# Mutating a nanobody against an FeS cluster biogenesis protein

The target is an FeS cluster biogenesis domain-containing protein.

Target sequence: MSVSDETTTVTDGIILTDAAAAKVKALLDQEGRDDLALRVAVQPGGCSGLRYQLFFDERSLDGDVVKDFGGVKVTTDRMSAPYLGGATVDFVDTIEKQGFTIDNPNATGSCACGDSFS

Starting nanobody, numbered sequentially: EVQLLESGGGEVQPGGSLRLSCAASGFTFSFFTHSWYRQAPGKQREWVSTIYFDGSAFYAESVKGRFTISRDNAKNTLYLQMSSLRAEDTAVYYCAADDIFYPDSDEDRYWGQGTLVTVKP

Predicted starting complex, target first:
């Protein structure tokens, strides 16, 4: 019986933590916009050369990778998806900071702000 | 197009009060953290107050107990109630908005044009 971790890839999509999924759902419910998905994309830019783009999007684009987390859809365009397999989106809710974070195992470096990677 | 438009500035005597407003458009107001900053003549812009998504509010030490930040999500408007005003509060006051997806990014912060508050000596 073999466990083949080498065939398990992280290229299949983004992971949304329970905290992040709950917060996304709460925000969308507050605005009455259950038609939106969380779109995660990668664009050139930022302090490290590539930049995460996170926003709520109503569009369904050809080639989108779509995942569902507790009724929350996360979409990634086909060009962005290879950069984001296994990346985890979390939500930070402390006295000093409220916002989403992304931890990307595919990144070789990142900016202190967490929005940019290389 | 994102716009932040401050109003309510003016001249006031020491000990007086003013209420600043910041009307926001071009984005979903409740998906942003909202802040006030100020810049006195010849000084660097300094943080004054922030209201977070859950309504919790934080203040610079110099204004605690005198200023109150609030918001009306239905009207897409941020407020700063200023009381017990002092000469050192004289500044241009700016509203700012930070996207929940870029909480630490100064590059993505949106700014208003500012409103002048003058506290007469």
């Amino acid at each position: 019986m073999s466990v083949s971790d080498e065939t398990t890839t992280v290229t299949d999509g983004i992971i949304l933590t329970d905290a992040a999924a709950a917060k996304v759902k709460a925000l969308l419910d507050q605005e009455g916009r259950d038609d939106l998905a969380l779109r995660v994309a990668v664009q050139p830019g930022g302090c490290s050369g590539l930049r995460y783009q996170l926003f709520f999007d109503e569009r369904s684009l050809d080639g989108d990778v779509v995942k569902d987390f507790g009724g929350v859809k996360v979409t990634t365009d086909r060009m962005s998806a290879p950069y984001l397999g296994g990346a985890t989106v979390d939500f930070v809710d402390t006295i000093e900071k409220q916002g989403f974070t992304i931890d990307n195992p595919n990144a070789t470096g990142s900016c202190a702000c967490g929005d940019s990677f290389s | 197009e994102v716009q932040l438009l401050e109003s309510g500035g003016g001249e006031v005597q020491p000990g007086g009060s003013l209420r600043l407003s910041c009307a926001a458009s071009g984005f979903t107001f409740s998906f942003f953290t909202h802040s006030w900053y100020r810049q006195a003549p010849g000084k660097q812009r300094e943080w004054v107050s922030t209201i977070y998504f859950d309504g919790s509010a934080f203040y610079a030490e110099s204004v605690k107990g005198r200023f109150t930040i609030s918001r009306d999500n239905a009207k897409n408007t941020l407020y700063l109630q200023m009381s017990s005003l002092r000469a050192e509060d004289t500044a241009v006051y700016y509203c700012a908005a930070d996207d929940i997806f870029y909480p630490d990014s100064d590059e993505d912060r949106y700014w208003g044009q500012g409103t002048l508050v003058t506290v007469k000596p």

All structures and mutation effects here are computed predictions, not measurements.

## 1. F58I/I100L

The binder's F58, in CDR2, rests against target I95. Its I100, in CDR3, touches target L27 and F100, sharing a backbone hydrogen bond with the latter. In silico, F58I/I100L should raise affinity, and it becomes the working design.

L100 keeps that bond and meets target L54, F55, F56 and F100, while I58 only grazes the surface. Leucine may fit this hydrophobic patch better, though neither mutation is tested alone.

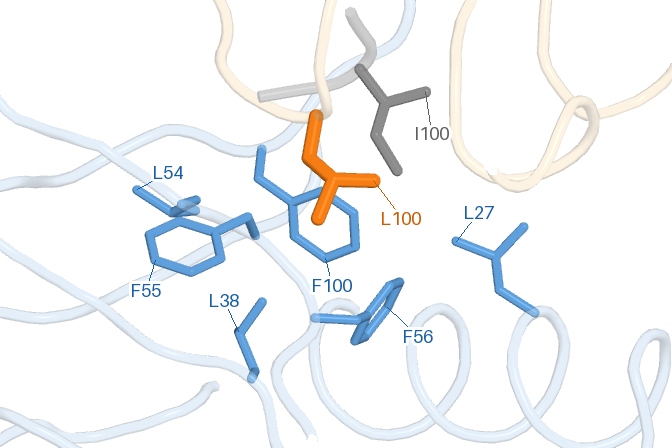
I100L, with the old side chain gray, the new one orange, and target residues including L54, F56 and F100 blue. Throughout, dashed lines are the polar contacts of just the one model drawn; the discussion ignores those that don't recur across predictions.

## 2. Y102A/S105Y

In CDR3, Y102 touches target K97 and G99 and bonds to the backbone of target F100. S105 hydrogen-bonds to target D115. The Y102A/S105Y change is predicted to help binding greatly and is carried forward.

A102 retains the backbone bond, which needs no large side chain. Y105 lies against target T101, G114 and D115 and hydrogen-bonds to the backbone of I102. The gain could reflect this added contact, less crowding at 102, or both.

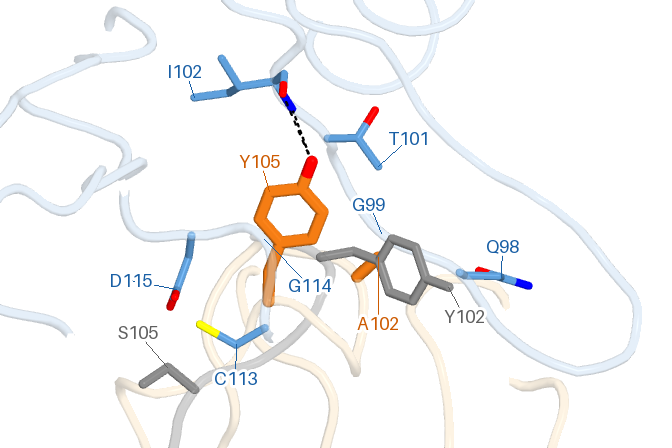
Y102A/S105Y beside target G99, T101, I102, G114 and D115.

## 3. S30Q/F31Y

In CDR1, S30 hydrogen-bonds to target E31, and F31 nestles among target L27, L28, E31, L36 and F56. With S30Q/F31Y, predicted binding weakens sharply, so the working design stays.

The mutant has no reliable pose. Tyrosine's hydroxyl may be unwelcome among the leucines, or glutamine may be too long.

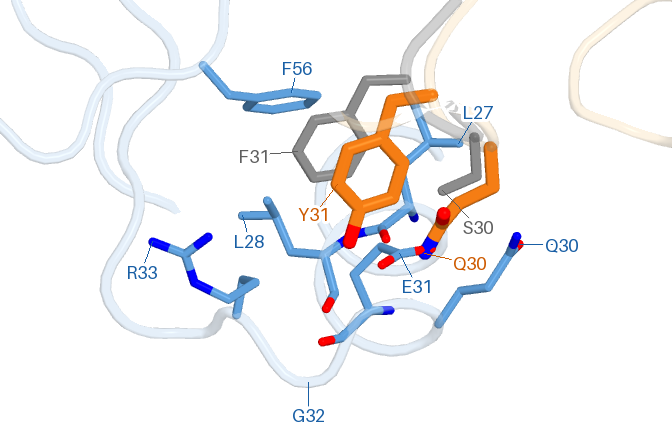
S30Q/F31Y laid onto the working design's pose, near target L27, L28, E31 and F56.

## 4. F101M/D104Q

The binder's F101 contacts target Y52, Q53, L54 and I102, while D104 forms a salt bridge with target K97. In the F101M/D104Q mutant, the modelled hold on the target is weaker, and neither mutation is kept.

M101 loses target Q53, and neutral Q104 cannot form the salt bridge. Losing either the flat ring or the charge could be responsible.

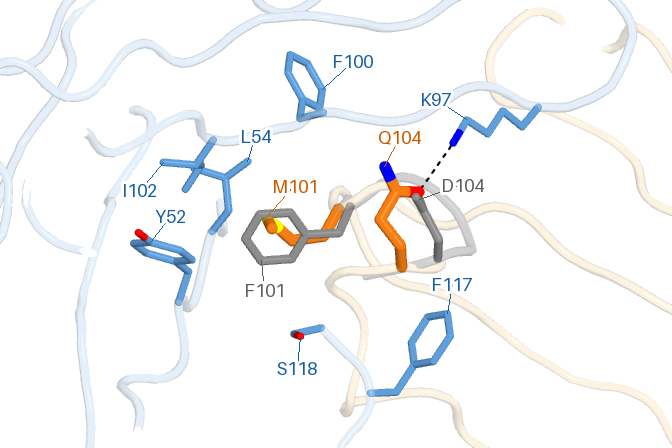
F101M/D104Q with target Y52, L54, K97 and I102.

## 5. F53L/D54Y

In CDR2, F53 leans on target K23, L27 and F91. D54 hydrogen-bonds to target Q98, close to the like charge of target D93. Modelled in complex, F53L/D54Y is seemingly a far weaker binder and is dropped.

Its placement is too uncertain to read contacts. Leucine might underfill the ring's space, or tyrosine might crowd position 54.

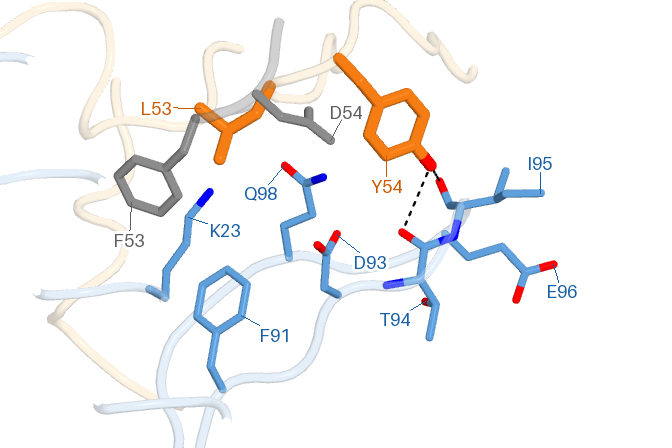
F53L/D54Y near target K23, F91, D93 and Q98.

## 6. F101L/Y105S

The binder's F101 sits against the target's Y52–L54 strand, and Y105 covers target T101, G114 and D115. In silico, F101L/Y105S should lower affinity, so it is set aside.

Like methionine, L101 misses target Q53. S105 loses tyrosine's contacts and merely brushes target C113. Both rings probably reach surfaces that smaller side chains cannot.

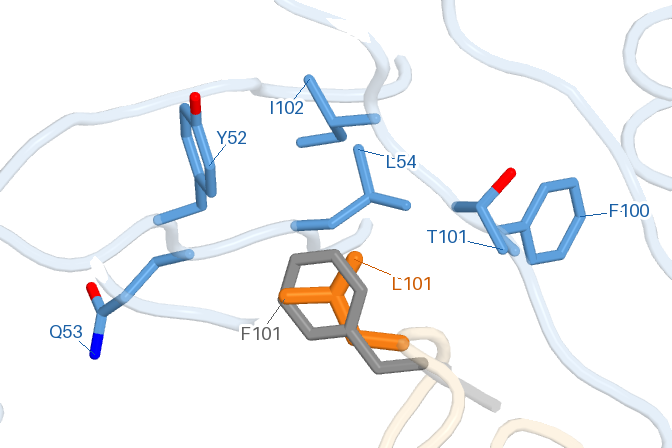
F101L beside target Y52, Q53, L54 and I102.

## 7. D54T/D99G

The binder's D54 bonds to target Q98, whereas D99, in CDR3, has no consistent target partner. The D54T/D99G change is predicted to be about neutral, leaving the working design as it is.

T54 preserves the hydrogen bond, suggesting that the charge is dispensable. Elsewhere, binder D106 gains a salt bridge to target R51 and Y105 loses target G114 and D115, so gains and losses may cancel.

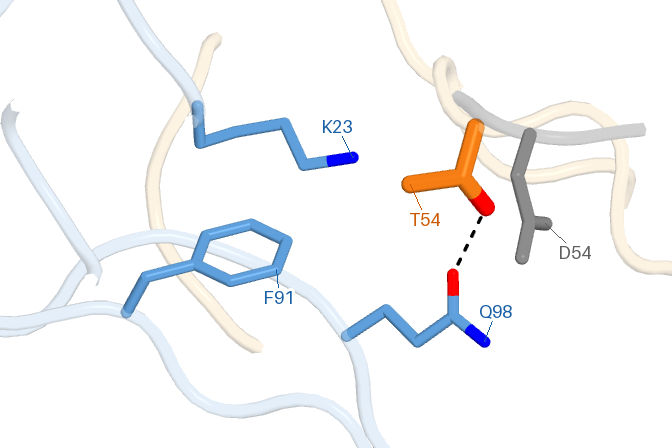
D54T with target K23, F91 and Q98.

## 8. D54G/L100I

The binder's D54 partners target Q98, and L100 fills the patch of target L54, F55, F56 and F100. With D54G/L100I, computed binding weakens greatly, and the pair is discarded.

No trustworthy pose emerges. Glycine, unlike threonine, offers no side-chain hydrogen bond, and isoleucine, branched nearer the backbone, may undo the earlier packing gain.

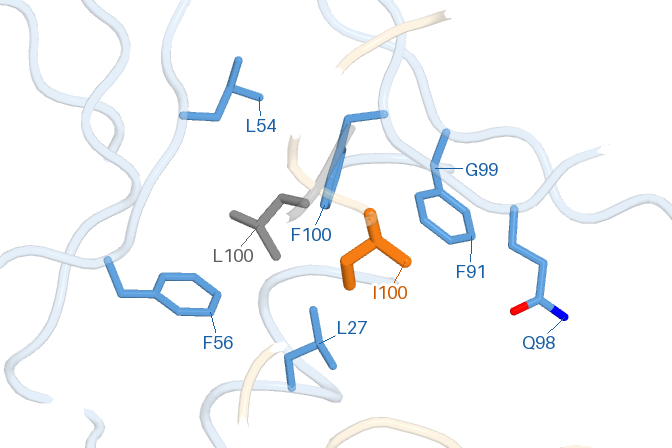
L100I among target L27, L54, F56 and F100.

## 9. Y52V/Y105V

The binder's Y52, in CDR2, lies along target K97 and Q98 and bonds to the backbone of E96. Y105 similarly bonds to the backbone of target I102. In the Y52V/Y105V mutant, the predicted hold is much weaker, so both tyrosines stay.

The binder shifts, with V52 scarcely reaching target Q98 and V105 making no lasting contact. Valine likely fails for lack of length and a hydroxyl.

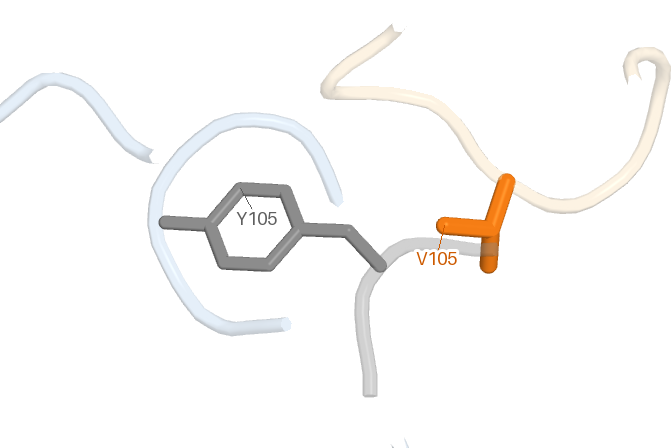
Y105V, with the earlier binder laid onto the new pose and no target residue close enough to draw.

## 10. I58K/A102E

The binder's I58 skims target I95 and E96, while A102 sits against target G99. The modelled I58K/A102E mutant is seemingly a weaker binder and is not adopted.

K58 remains peripheral. E102 keeps the backbone bond and touches target K97, but binder Y52 and S56 lose their hydrogen bonds to target E96 and Q98. The longer side chains may disturb their neighbours.

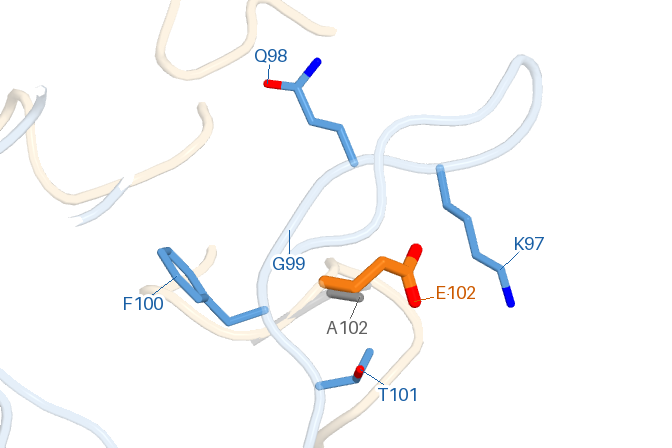
A102E beside target K97, G99 and F100.

## 11. L100I/Y105S

The binder's L100 occupies the patch around target F56, and Y105 reaches target T101 and I102. In silico, L100I/Y105S should lower affinity substantially, and it is rejected.

There is no dependable pose. Both mutations restore starting residues, supporting the idea that L100, Y105 or both contributed to the earlier gains.

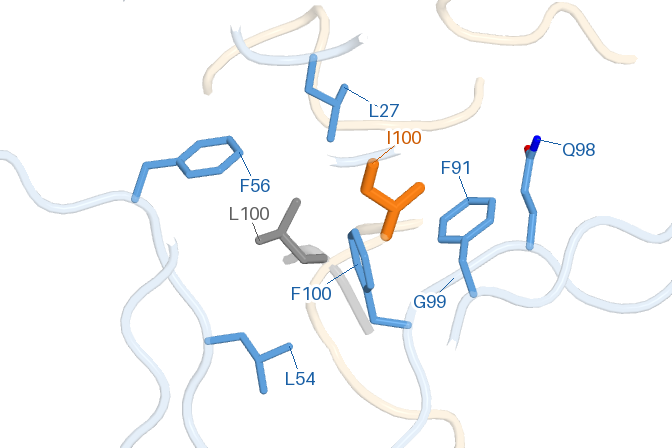
L100I near target L54, F56, F91 and F100.

## 12. Y52S/A102S

The binder's Y52 spans target E96 to Q98, and A102 meets target G99 and F100. The Y52S/A102S change is expected to hurt binding badly and is not kept.

S102 makes the same contacts as alanine. S52 bonds to target Q98 but loses E96 and K97, making the missing tyrosine the likelier cause.

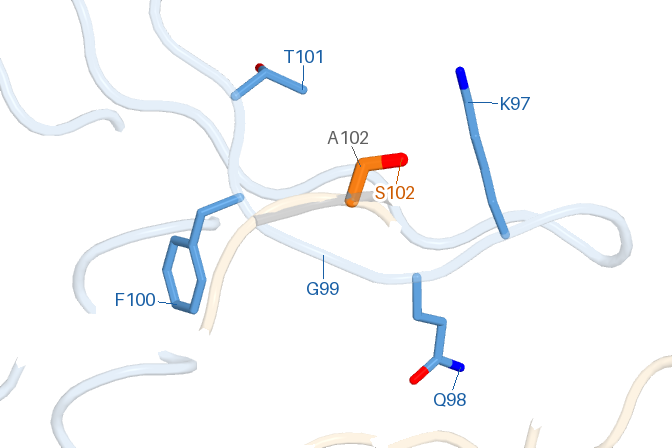
A102S with target G99, F100 and T101.

## 13. S30R/D104G

The binder's S30 bonds to target E31, and D104 pairs with target K97. With S30R/D104G, modelled binding falls steeply, so the working design stands.

R30 gains a salt bridge to target E31, while G104 gives up the one to target K97. Glycine may also loosen CDR3, and the new charge pair apparently does not compensate.

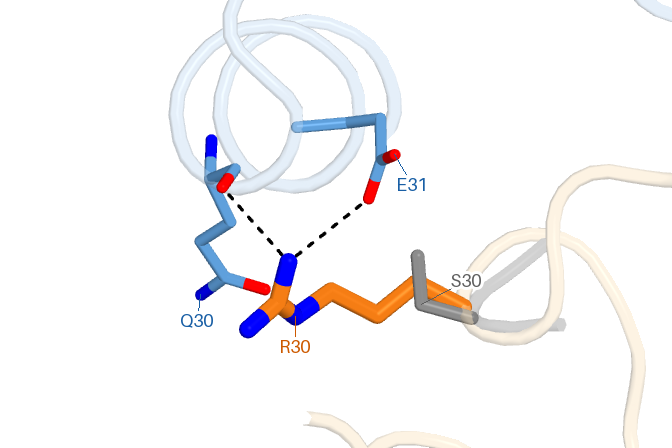
S30R beside target Q30 and E31.

## 14. S56T/D104Y

S56, in CDR2, hydrogen-bonds to target Q98, while binder D104 offsets the charge of target K97. In the S56T/D104Y mutant, the computed hold is far weaker, and both mutations are dropped.

Both interactions disappear, and Y104 only grazes target C113. Every replacement of D104 has accompanied a loss, hinting that its charge matters.

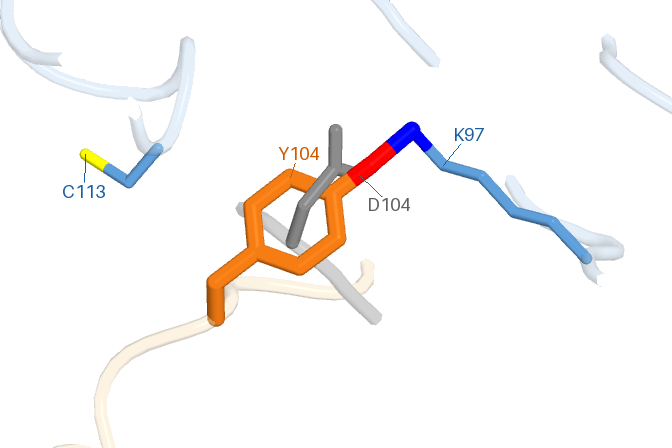
D104Y near target K97 and C113.

## 15. D54T/Y105S

The binder's D54 and Y105 hydrogen-bond to target Q98 and I102, respectively. Modelled with the target, D54T/Y105S appears to be a much weaker binder and is discarded.

The pose is unresolved. D54T was tolerated alongside D99G, so suspicion falls on Y105S, though contacts cannot explain why this loss exceeds that of F101L/Y105S.

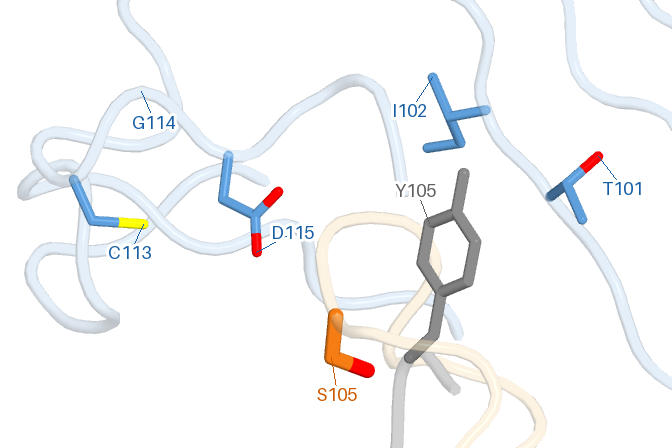
Y105S with target T101, I102, G114 and D115.

## 16. F53W/Y105S

The binder's F53 touches target K23, L27 and F91, and Y105 rests on target T101, G114 and D115. In silico, F53W/Y105S should lower affinity sharply, so it is not retained.

The mutant cannot be placed reliably. Tryptophan may be too bulky, but losing Y105 could account for much of the drop.

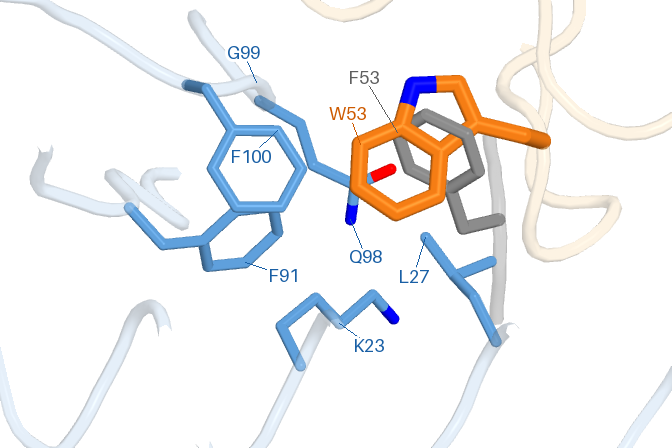
F53W among target K23, L27 and F91.

## What this target wants

The best design carries F58I/I100L/Y102A/S105Y. It is predicted to bind far better than the starting nanobody, with moderate confidence in its interface.

Final sequence: EVQLLESGGGEVQPGGSLRLSCAASGFTFSFFTHSWYRQAPGKQREWVSTIYFDGSAIYAESVKGRFTISRDNAKNTLYLQMSSLRAEDTAVYYCAADDLFAPDYDEDRYWGQGTLVTVKP

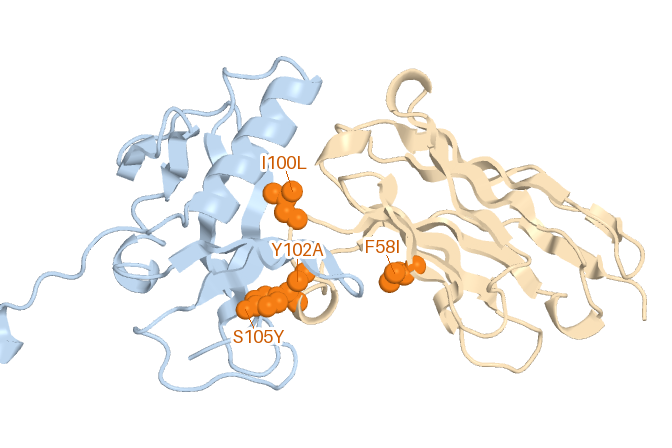
The final complex, with the target pale blue, the binder pale orange and the mutated side chains as orange spheres.

The predictions favor a CDR3 that pairs its backbone with target F100 through binder positions 100 and 102. Around those bonds, they prefer leucine at 100 for the hydrophobic patch, an aromatic ring at 101, a small alanine at 102, an acid at 104 facing target K97, and tyrosine at 105 reaching the backbone of target I102.

In the other binder loops, they favor a small polar residue at 30, phenylalanines at 31 and 53 against the target's helix, tyrosine at 52, and compact hydrogen-bonding residues at 54 and 56 for target Q98.

Because mutations came in pairs, these individual preferences are inferences. The predictions argue most consistently against shrinking the aromatics at 52, 101 and 105, removing the charge at 104, or returning to isoleucine at 100.